# A nanobody against a PIN-family toxin

A phenylalanine at the end of a helix, with a lysine on one side and a glutamine on the other, was the most distinctive residue of this site. It belonged to the target, a putative PIN-family toxin component of a toxin-antitoxin system from Ekhidna sp., and the binder was a 120-residue nanobody. All structures and all effects on binding described here came from computer prediction, and none was measured.

Target sequence: MRVFTDTNFLLSALITDGFSQRVFEEILEQHEPVYSMRVRDELIRKLKTKFQVPNDRIHILLYRIKTYGLVADAEKVKYKLRDANDEIILATAISEKAEVIVTGDKDLLSMNDSISEIEILTPRQFWEKYHEP

Starting nanobody: QVQLQESGGGLVQPGGSLRLSCAASGLTFNVVQFSWYRQAPGKERELVATTNRIFGPTQYADSVKGRFTISRDNAKNTVSLQMNSLKPEDTAVYYCNLAYFDDGDELEYWGQGTQVTVSS

The two are predicted to dock like this:
Amino acid sequence: MRVFTDTNFLLSALITDGFSQRVFEEILEQHEPVYSMRVRDELIRKLKTKFQVPNDRIHILLYRIKTYGLVADAEKVKYKLRDANDEIILATAISEKAEVIVTGDKDLLSMNDSISEIEILTPRQFWEKYHEP
Amino acid sequence: QVQLQESGGGLVQPGGSLRLSCAASGLTFNVVQFSWYRQAPGKERELVATTNRIFGPTQYADSVKGRFTISRDNAKNTVSLQMNSLKPEDTAVYYCNLAYFDDGDELEYWGQGTQVTVSS
């Protein structure tokens, strides 16, 4: 599947040793992962400023996602959300024909029942629906 | 619900020491990052010290390196800040901050703050 992942999913997968890390490994091995320039830039910024990760370590973490499809952000949004960043993320995932967004963002998740272009799932929901032992 | 309880602030003379403590309650997940921030009158809030569970070394603001030490107790979800060789410039409200991830969502909580005053 073509799977779009957002910043907070990538953070949780890259800097914790929990369930999101297992979902991330599944996506890398079994699916076609994509993220946008906006998500990449925000990921780097949060690693540096929020989590105080040294630059050499950031490069190692970014190497783990070197096979991700990097896509340009959408120029137009279709759906209104509380956060303009989320509007662009949703529009980008739809325009790049992602089949699912994996995210913990409650505002994005709230759209799942309202739109038909894409599924929006938490890491656990994605695992339960698409992981096969 | 998550609650942060800060303690240990007060008035101290220059060169003195204080130990701040922050206890987190209501959590069902391990905290990924504890941080101490401070805000002096008329200034923006600044990062003082941070410690991460998994990645990155403990980090300190340049102005406090060698004088302050952050430590955490994961079993008690407690973080402390030992402040030695205190200067008048360290006068501020000190805030505890924590972050963790729940199913891809980043959650962040702030304490109410504790006043530290360094004055002769």
């Amino acid at each position: 599947m073509r799977v779009f992942t957002d910043t907070n999913f990538l953070l949780s997968a890259l800097i914790t040793d929990g369930f999101s890390q297992r979902v991330f490994e599944e996506i890398l091995e079994q699916h076609e992962p994509v993220y946008s320039m906006r998500v990449r830039d925000e990921l780097i910024r949060k690693l540096k400023t929020k989590f105080q990760v040294p630059n050499d370590r950031i490069h190692i973490l970014l190497y783990r996602i070197k096979t991700y499809g990097l896509v340009a952000d959408a120029e137009k949004v279709k759906y209104k959300l509380r956060d303009a960043n989320d509007e662009i993320i949703l529009a980008t995932a739809i325009s790049e024909k992602a089949e699912v967004i994996v995210t913990g963002d409650k505002d994005l998740l709230s759209m799942n029942d309202s739109i038909s272009e894409i599924e929006i799932l938490t890491p656990r929901q994605f695992w339960e629906k698409y992981h096969e032992p | 619900q998550v609650q942060l309880q800060e303690s240990g602030g007060g008035l101290v003379q220059p060169g003195g020491s204080l130990r701040l403590s922050c206890a987190a309650s209501g959590l069902t997940f391990n905290v990924v990052q504890f941080s101490w921030y401070r805000q002096a009158p008329g200034k923006e809030r600044e990062l003082v010290a941070t410690t991460n569970r998994i990645f990155g070394p403990t980090q300190y603001a340049d102005s406090v390196k060698g004088r302050f030490t952050i430590s955490r107790d994961n079993a008690k979800n407690t973080v402390s800040l030992q402040m030695n060789s205190l200067k008048p410039e360290d006068t501020a409200v000190y805030y505890c901050n924590l972050a963790y991830f729940d199913d891809g969502d980043e959650l962040e909580y702030w304490g109410q703050g504790t006043q530290v005053t360094v004055s002769s």

Residues are numbered sequentially along each chain, not by an antibody scheme. Each trial mutated the baseline, meaning the best design so far, and was compared with it.

## Trial 1: F55->Q/F101->S/G104->A

The binder's F55, in CDR2, lay against the target's I15, R57 and L61. In CDR3, F101 covered the target's L11, S12, I15, T16 and F51, while G104 only skimmed the surface around the target's S12 and P123. Mutating all three was predicted to be very harmful, and the starting design remained the baseline.

The variant could not be placed reliably on the target. Losing aromatic surface or crowding the glycine's position might have been responsible, but the trial could not separate these causes.

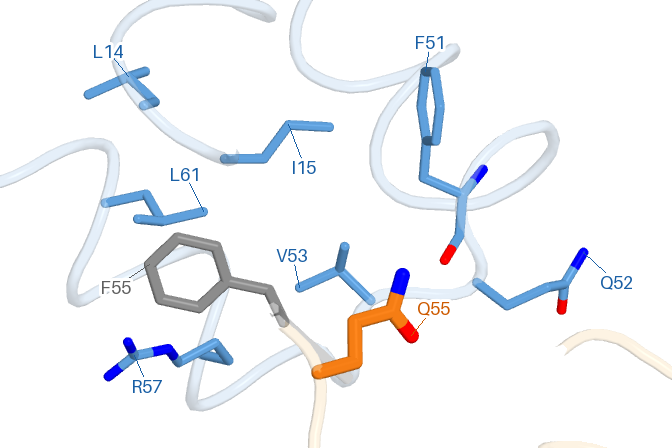
F55->Q, with the variant laid onto the earlier pose near the target's I15, R57 and L61, showing the old side chain in gray, the new one in orange and target residues in blue. The close-ups each come from a single predicted structure, whose polar contacts are dashed; the text follows the consensus of the predictions, so the two can differ.

## Trial 2: D105->E

The binder's D105, in CDR3, rested on G104 in a target loop. Lengthening it to glutamate was predicted to be harmless, and the baseline stayed as it was.

E105 kept that contact and reached the target's K106 to form a salt bridge. The pair brought no clear benefit, perhaps because water competes well for charges at a protein surface.

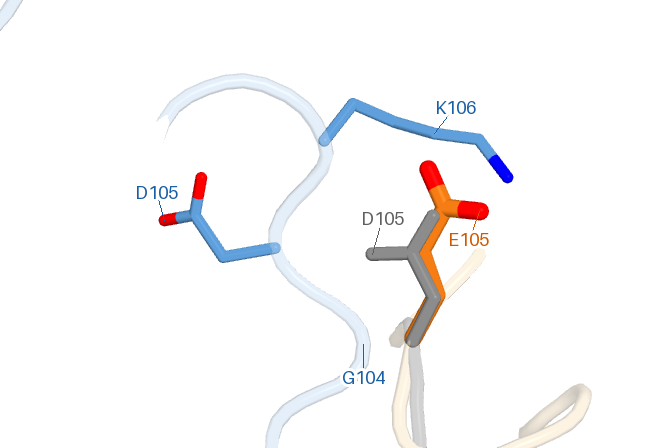
D105->E beside the target's G104, D105 and K106.

## Trial 3: N30->D

N30, in the binder's CDR1, had no lasting contact with the target. With aspartate there, computed binding held level, so the mutation was not kept.

D30 found no steady partner either, which probably explained the indifference. Elsewhere, the binder's F55 traded its contact with the target's R57 for one with F51.

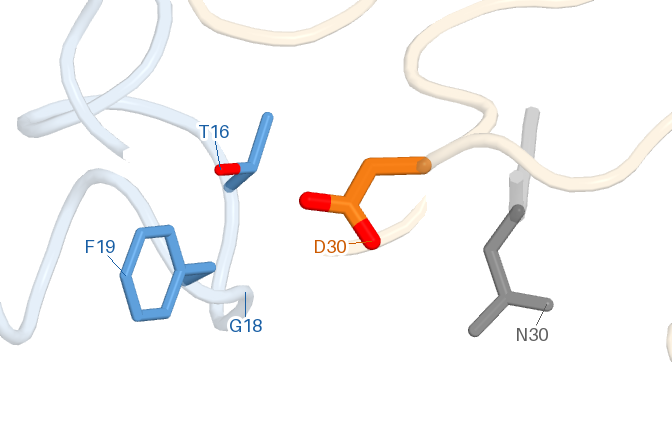
N30->D, with the old binder laid onto the new pose, near the target's T16, G18 and F19.

## Trial 4: D103->G

The binder's D103, in CDR3, sat against the target's T122, P123 and R124, where a loop enters a helix. It hydrogen-bonded to T122 and to the backbone of R124. When glycine replaced it, computed binding went down sharply, and the mutation was discarded.

No dependable pose emerged. A carboxylate suits the start of a helix, where backbone NH groups lack partners, so the likely cause was the loss of an anchoring set of hydrogen bonds.

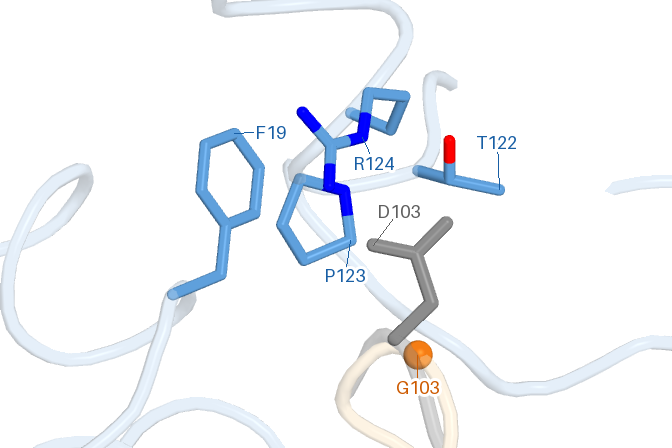
D103->G near the target's T122, P123 and R124.

## Trial 5: A99->E/D103->N/D105->Y

All three positions lay in the binder's CDR3. A99 grazed the target's K50, D103 held T122 and the R124 backbone, and D105 touched the target's G104. Predicted binding was much weaker for the triple mutant, and the baseline stood.

The position of the binder was again uncertain. Asparagine has the shape of aspartate without its charge, so a weakened anchor would fit trial 4, although either of the other mutations could have contributed.

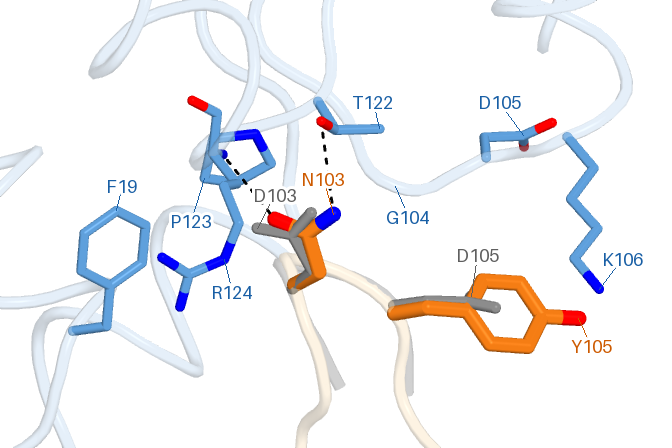
D103->N and D105->Y with the target's G104, K106, T122, P123 and R124.

## Trial 6: E108->D

The binder's E108, in CDR3, formed a salt bridge with the target's K50. Shortening it to aspartate left predicted binding essentially unchanged, and glutamate was retained.

D108 made the same bridge. Lysine is long and flexible, and it could presumably accommodate either acid.

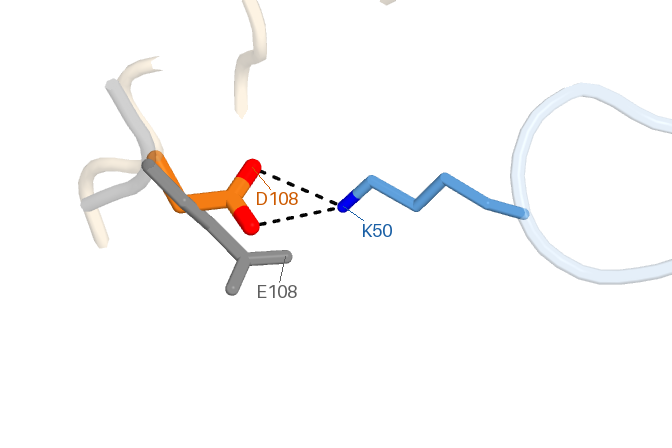
E108->D with the target's K50.

## Trial 7: N52->L

N52, in the binder's CDR2, hydrogen-bonded to the backbone of the target's F51. Its mutation to leucine was predicted to be helpful, and the variant became the baseline.

L52 gave up the hydrogen bond and only brushed the target's F51 and V53, while the binder's I54 lost contact with the target's I15. These contacts did not explain the gain. One possibility was that a nonpolar side chain cost less to shield from water among hydrophobic neighbors.

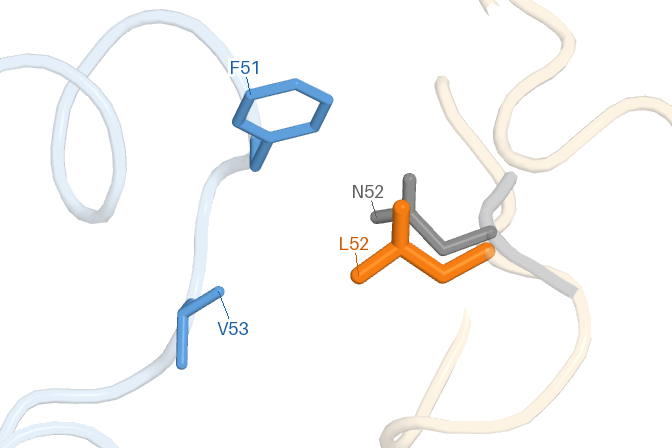
N52->L near the target's F51 and V53.

## Trial 8: E106->L

In the new baseline, the binder's CDR3 residue E106 was salt-bridged to the target's K46. Computed binding went up with leucine in its place, and L106 was carried forward alongside L52.

The leucine settled against the target's N8 and F51, and the binder's Q33 gained a hydrogen bond to the target's K50. Covering an aromatic ring with a nonpolar side chain was apparently worth more here than the charge pair.

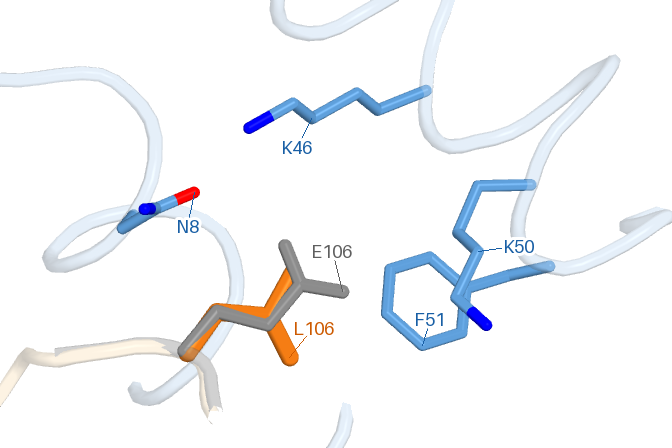
E106->L among the target's N8, K46, K50 and F51.

## Trial 9: I54->R/P57->L/D105->E

In the binder's CDR2, I54 touched the target's T16 and D17, and P57 touched the target's P54. In CDR3, D105 still rested on the target's G104. Together the mutations made predicted binding stronger, and all three entered the baseline.

R54 lay along the target's I15 and hydrogen-bonded to the T16 backbone, although it came near the like-charged R64. L57 reached the target's V53 as well as P54, and E105 bridged to K106. Meanwhile the binder's L52 left the target's F51, and R53 lost its salt bridge to the target's D17. Since D105->E alone had been neutral in an earlier baseline, the CDR2 mutations were the likelier source of the gain, but neither was tested alone.

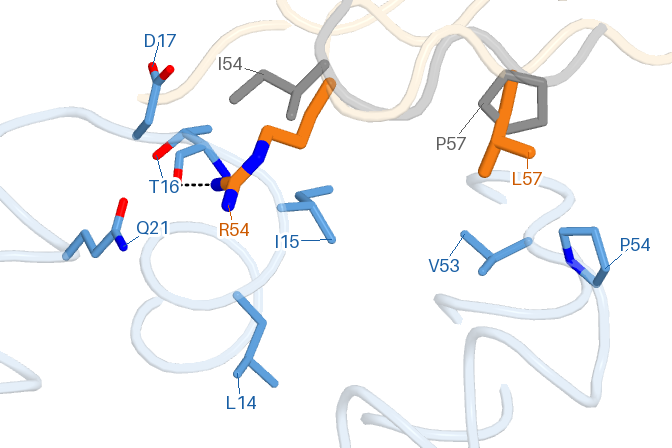
I54->R and P57->L with the target's I15, T16, D17, V53 and P54.

## Trial 10: T50->Q

The binder's T50, in CDR2, sat against the target's Q52. Glutamine at this position was predicted to be harmful, so threonine stayed.

Q50 still touched Q52 and added a hydrogen bond to the target's F51 backbone. However, the binder's framework residue L47 lost the target's Q52, and L57 lost V53. The longer side chain may have disturbed the neighboring packing by more than its hydrogen bond repaid.

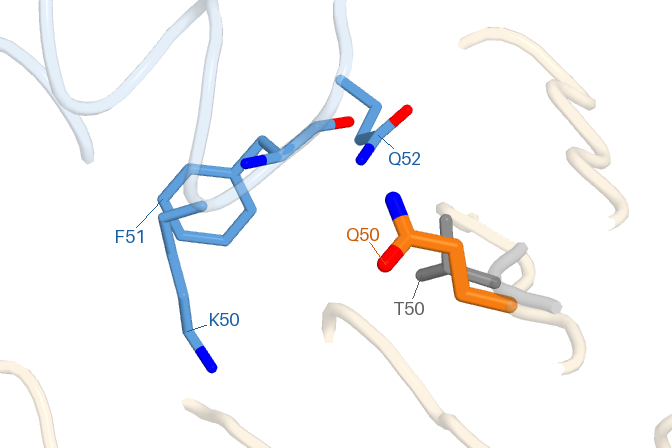
T50->Q beside the target's K50, F51 and Q52.

## Trial 11: L52->E/R54->E/F101->Y

The binder's L52 made glancing contact with the target's I15, F51 and V53. R54 met I15 and the T16 backbone, and F101 covered the patch formed by L11, S12, I15, T16 and F51. With these three mutations computed binding went down steeply, and none was kept.

E52 merely skimmed I15, while E54 lost the backbone hydrogen bond and sat near the target's negatively charged D17. Y101 kept most of the patch, trading T16 for N8. Elsewhere the binder's L106 lost the target's F51 and D103 picked up P123. Acids beside a hydrophobic patch and another acid were a plausible cause, though the tyrosine could not be excluded.

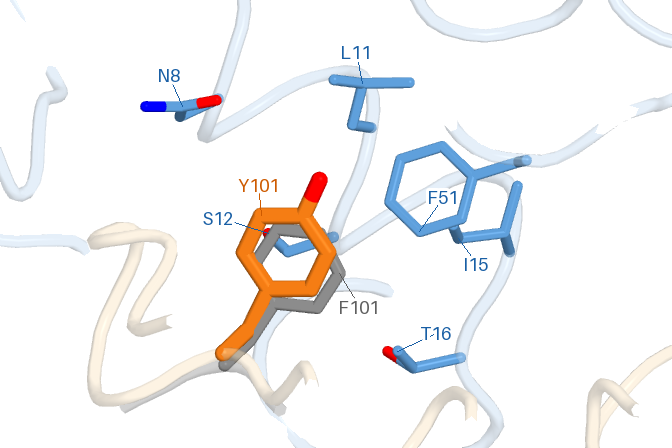
F101->Y among the target's N8, L11, S12, I15, T16 and F51.

## Trial 12: F55->D

The binder's F55 still lay against the target's I15, R57 and L61. Exchanging the ring for aspartate was predicted to be harmless, and the baseline kept phenylalanine.

D55 formed a salt bridge with the target's R57. The binder's L52 also regained the target's F51, and R54 hydrogen-bonded to the L14 backbone. These gains may have offset the lost packing, which suggested that this position did not require an aromatic ring.

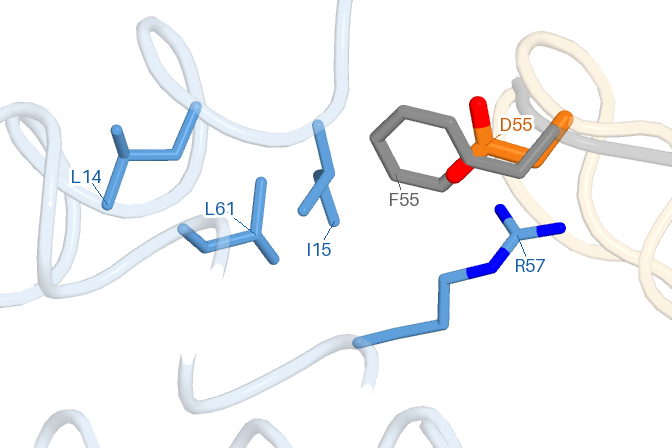
F55->D near the target's L14, I15, R57 and L61.

## Trial 13: F55->L/F101->L/E105->I

The binder's F55 touched the target's I15, R57 and L61, F101 spanned the patch from L11 to F51, and E105 met the target's G104 and K106. Predicted binding was far weaker with aliphatic side chains at all three positions, and the variant was set aside.

L55 touched the target's V53 and L61, and its backbone hydrogen-bonded to R57. L101 no longer reached F51, and I105 kept only G104. The binder's D103 also lost its packing against the target's R124, although L52 gained F51 and R54 gained D17. Because positions 55 and 105 had each tolerated a different single mutation, the smaller side chain at 101 was the leading suspect, without being isolated.

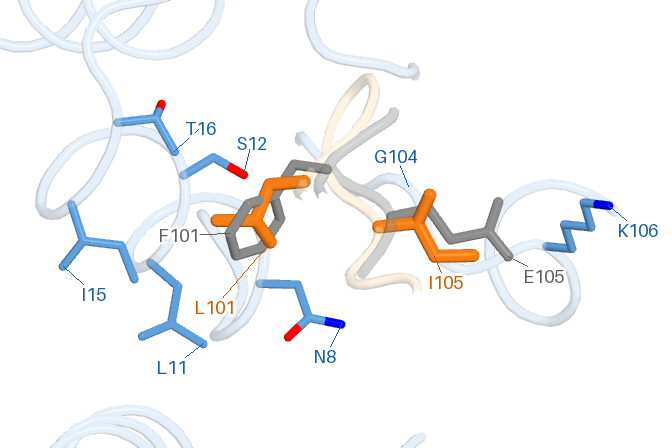
F101->L and E105->I with the target's L11, S12, I15, T16, G104 and K106.

## Trial 14: D103->F

The binder's D103 remained against the target's T122 and R124, hydrogen-bonded to the former and to the backbone of the latter. Phenylalanine here was predicted to be very harmful, and aspartate was retained.

F103 made only faint contact with the target's G104 and P123. The binder's F101 lost the target's F51, and E105 lost its bridge to K106. The ring could not replace the hydrogen bonds, and their loss seemed to unsettle neighboring parts of CDR3.

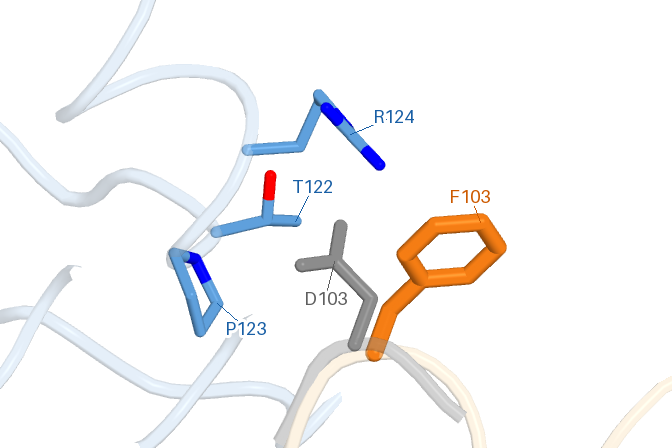
D103->F near the target's T122, P123 and R124.

## Trial 15: E105->M

The binder's E105 lay against the target's G104 and K106, with a salt bridge to the lysine. Computed binding stayed about level with methionine, and the baseline did not change.

M105 touched both residues without the charge pair. As in trial 2, this bridge appeared to contribute little.

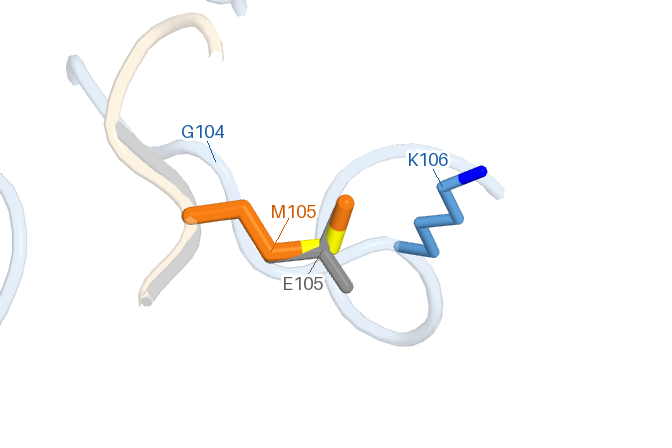
E105->M beside the target's G104 and K106.

## Trial 16: D103->V

Valine, close to aspartate in size but nonpolar, replaced the binder's D103, the hydrogen-bond partner of the target's T122 and R124 backbone. Predicted binding became much weaker, and the mutation was rejected.

V103 touched only T122, and the binder's E105 lost both its contact with the target's G104 and its bridge to K106. Taken with the glycine and phenylalanine results, this pointed to the hydrogen-bonding carboxylate, more than size, as the requirement.

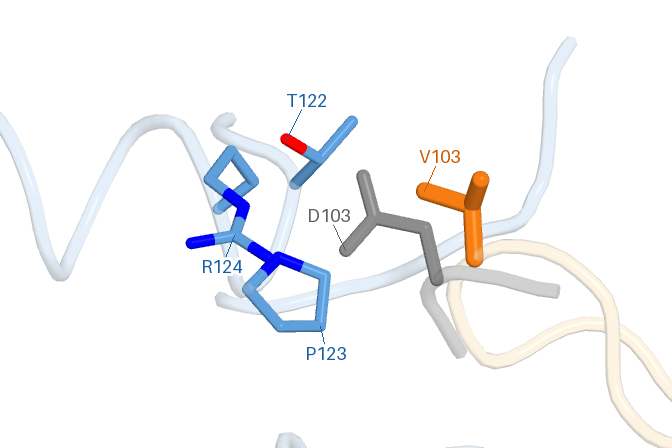
D103->V near the target's T122, P123 and R124.

## The resulting design

The best design was the baseline set in trial 9, carrying N52->L/I54->R/P57->L/D105->E/E106->L. Its predicted binding was much stronger than that of the starting nanobody, and its interface was modelled with confidence.

Final nanobody: QVQLQESGGGLVQPGGSLRLSCAASGLTFNVVQFSWYRQAPGKERELVATTLRRFGLTQYADSVKGRFTISRDNAKNTVSLQMNSLKPEDTAVYYCNLAYFDDGELLEYWGQGTQVTVSS

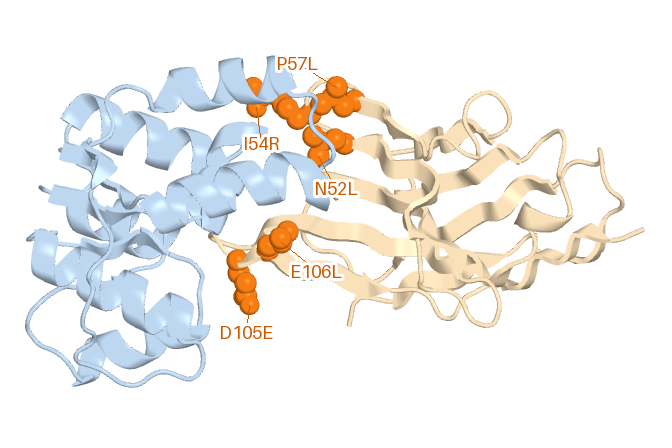
The whole final complex, with the target in pale blue, the binder in pale orange and the side chains that differ from the start as orange spheres.

## What this target wants from a binder

Above all, the predictions favored aspartate at binder position 103, hydrogen-bonded to the target's T122 and R124 backbone. They also favored covering the target's largely hydrophobic patch around L11, I15 and F51. F101 lay at its center and appeared best left as phenylalanine, though it was only ever mutated in combination. Leucine was preferred to the original polar residue at both binder positions 52 and 106. R54 and L57 were favored as part of a group, meeting the target's I15 and T16 and its V53 and P54, respectively.

The predictions were more permissive elsewhere in the binder. Position 55 accepted phenylalanine or aspartate, 105 either acid or methionine, 108 either acid opposite the target's K50, and 30 asparagine or aspartate. They argued against removing the carboxylate at 103, against lengthening T50 to glutamine and, less certainly, against acids at 52 and 54. A new salt bridge or hydrogen bond did not by itself guarantee stronger predicted binding.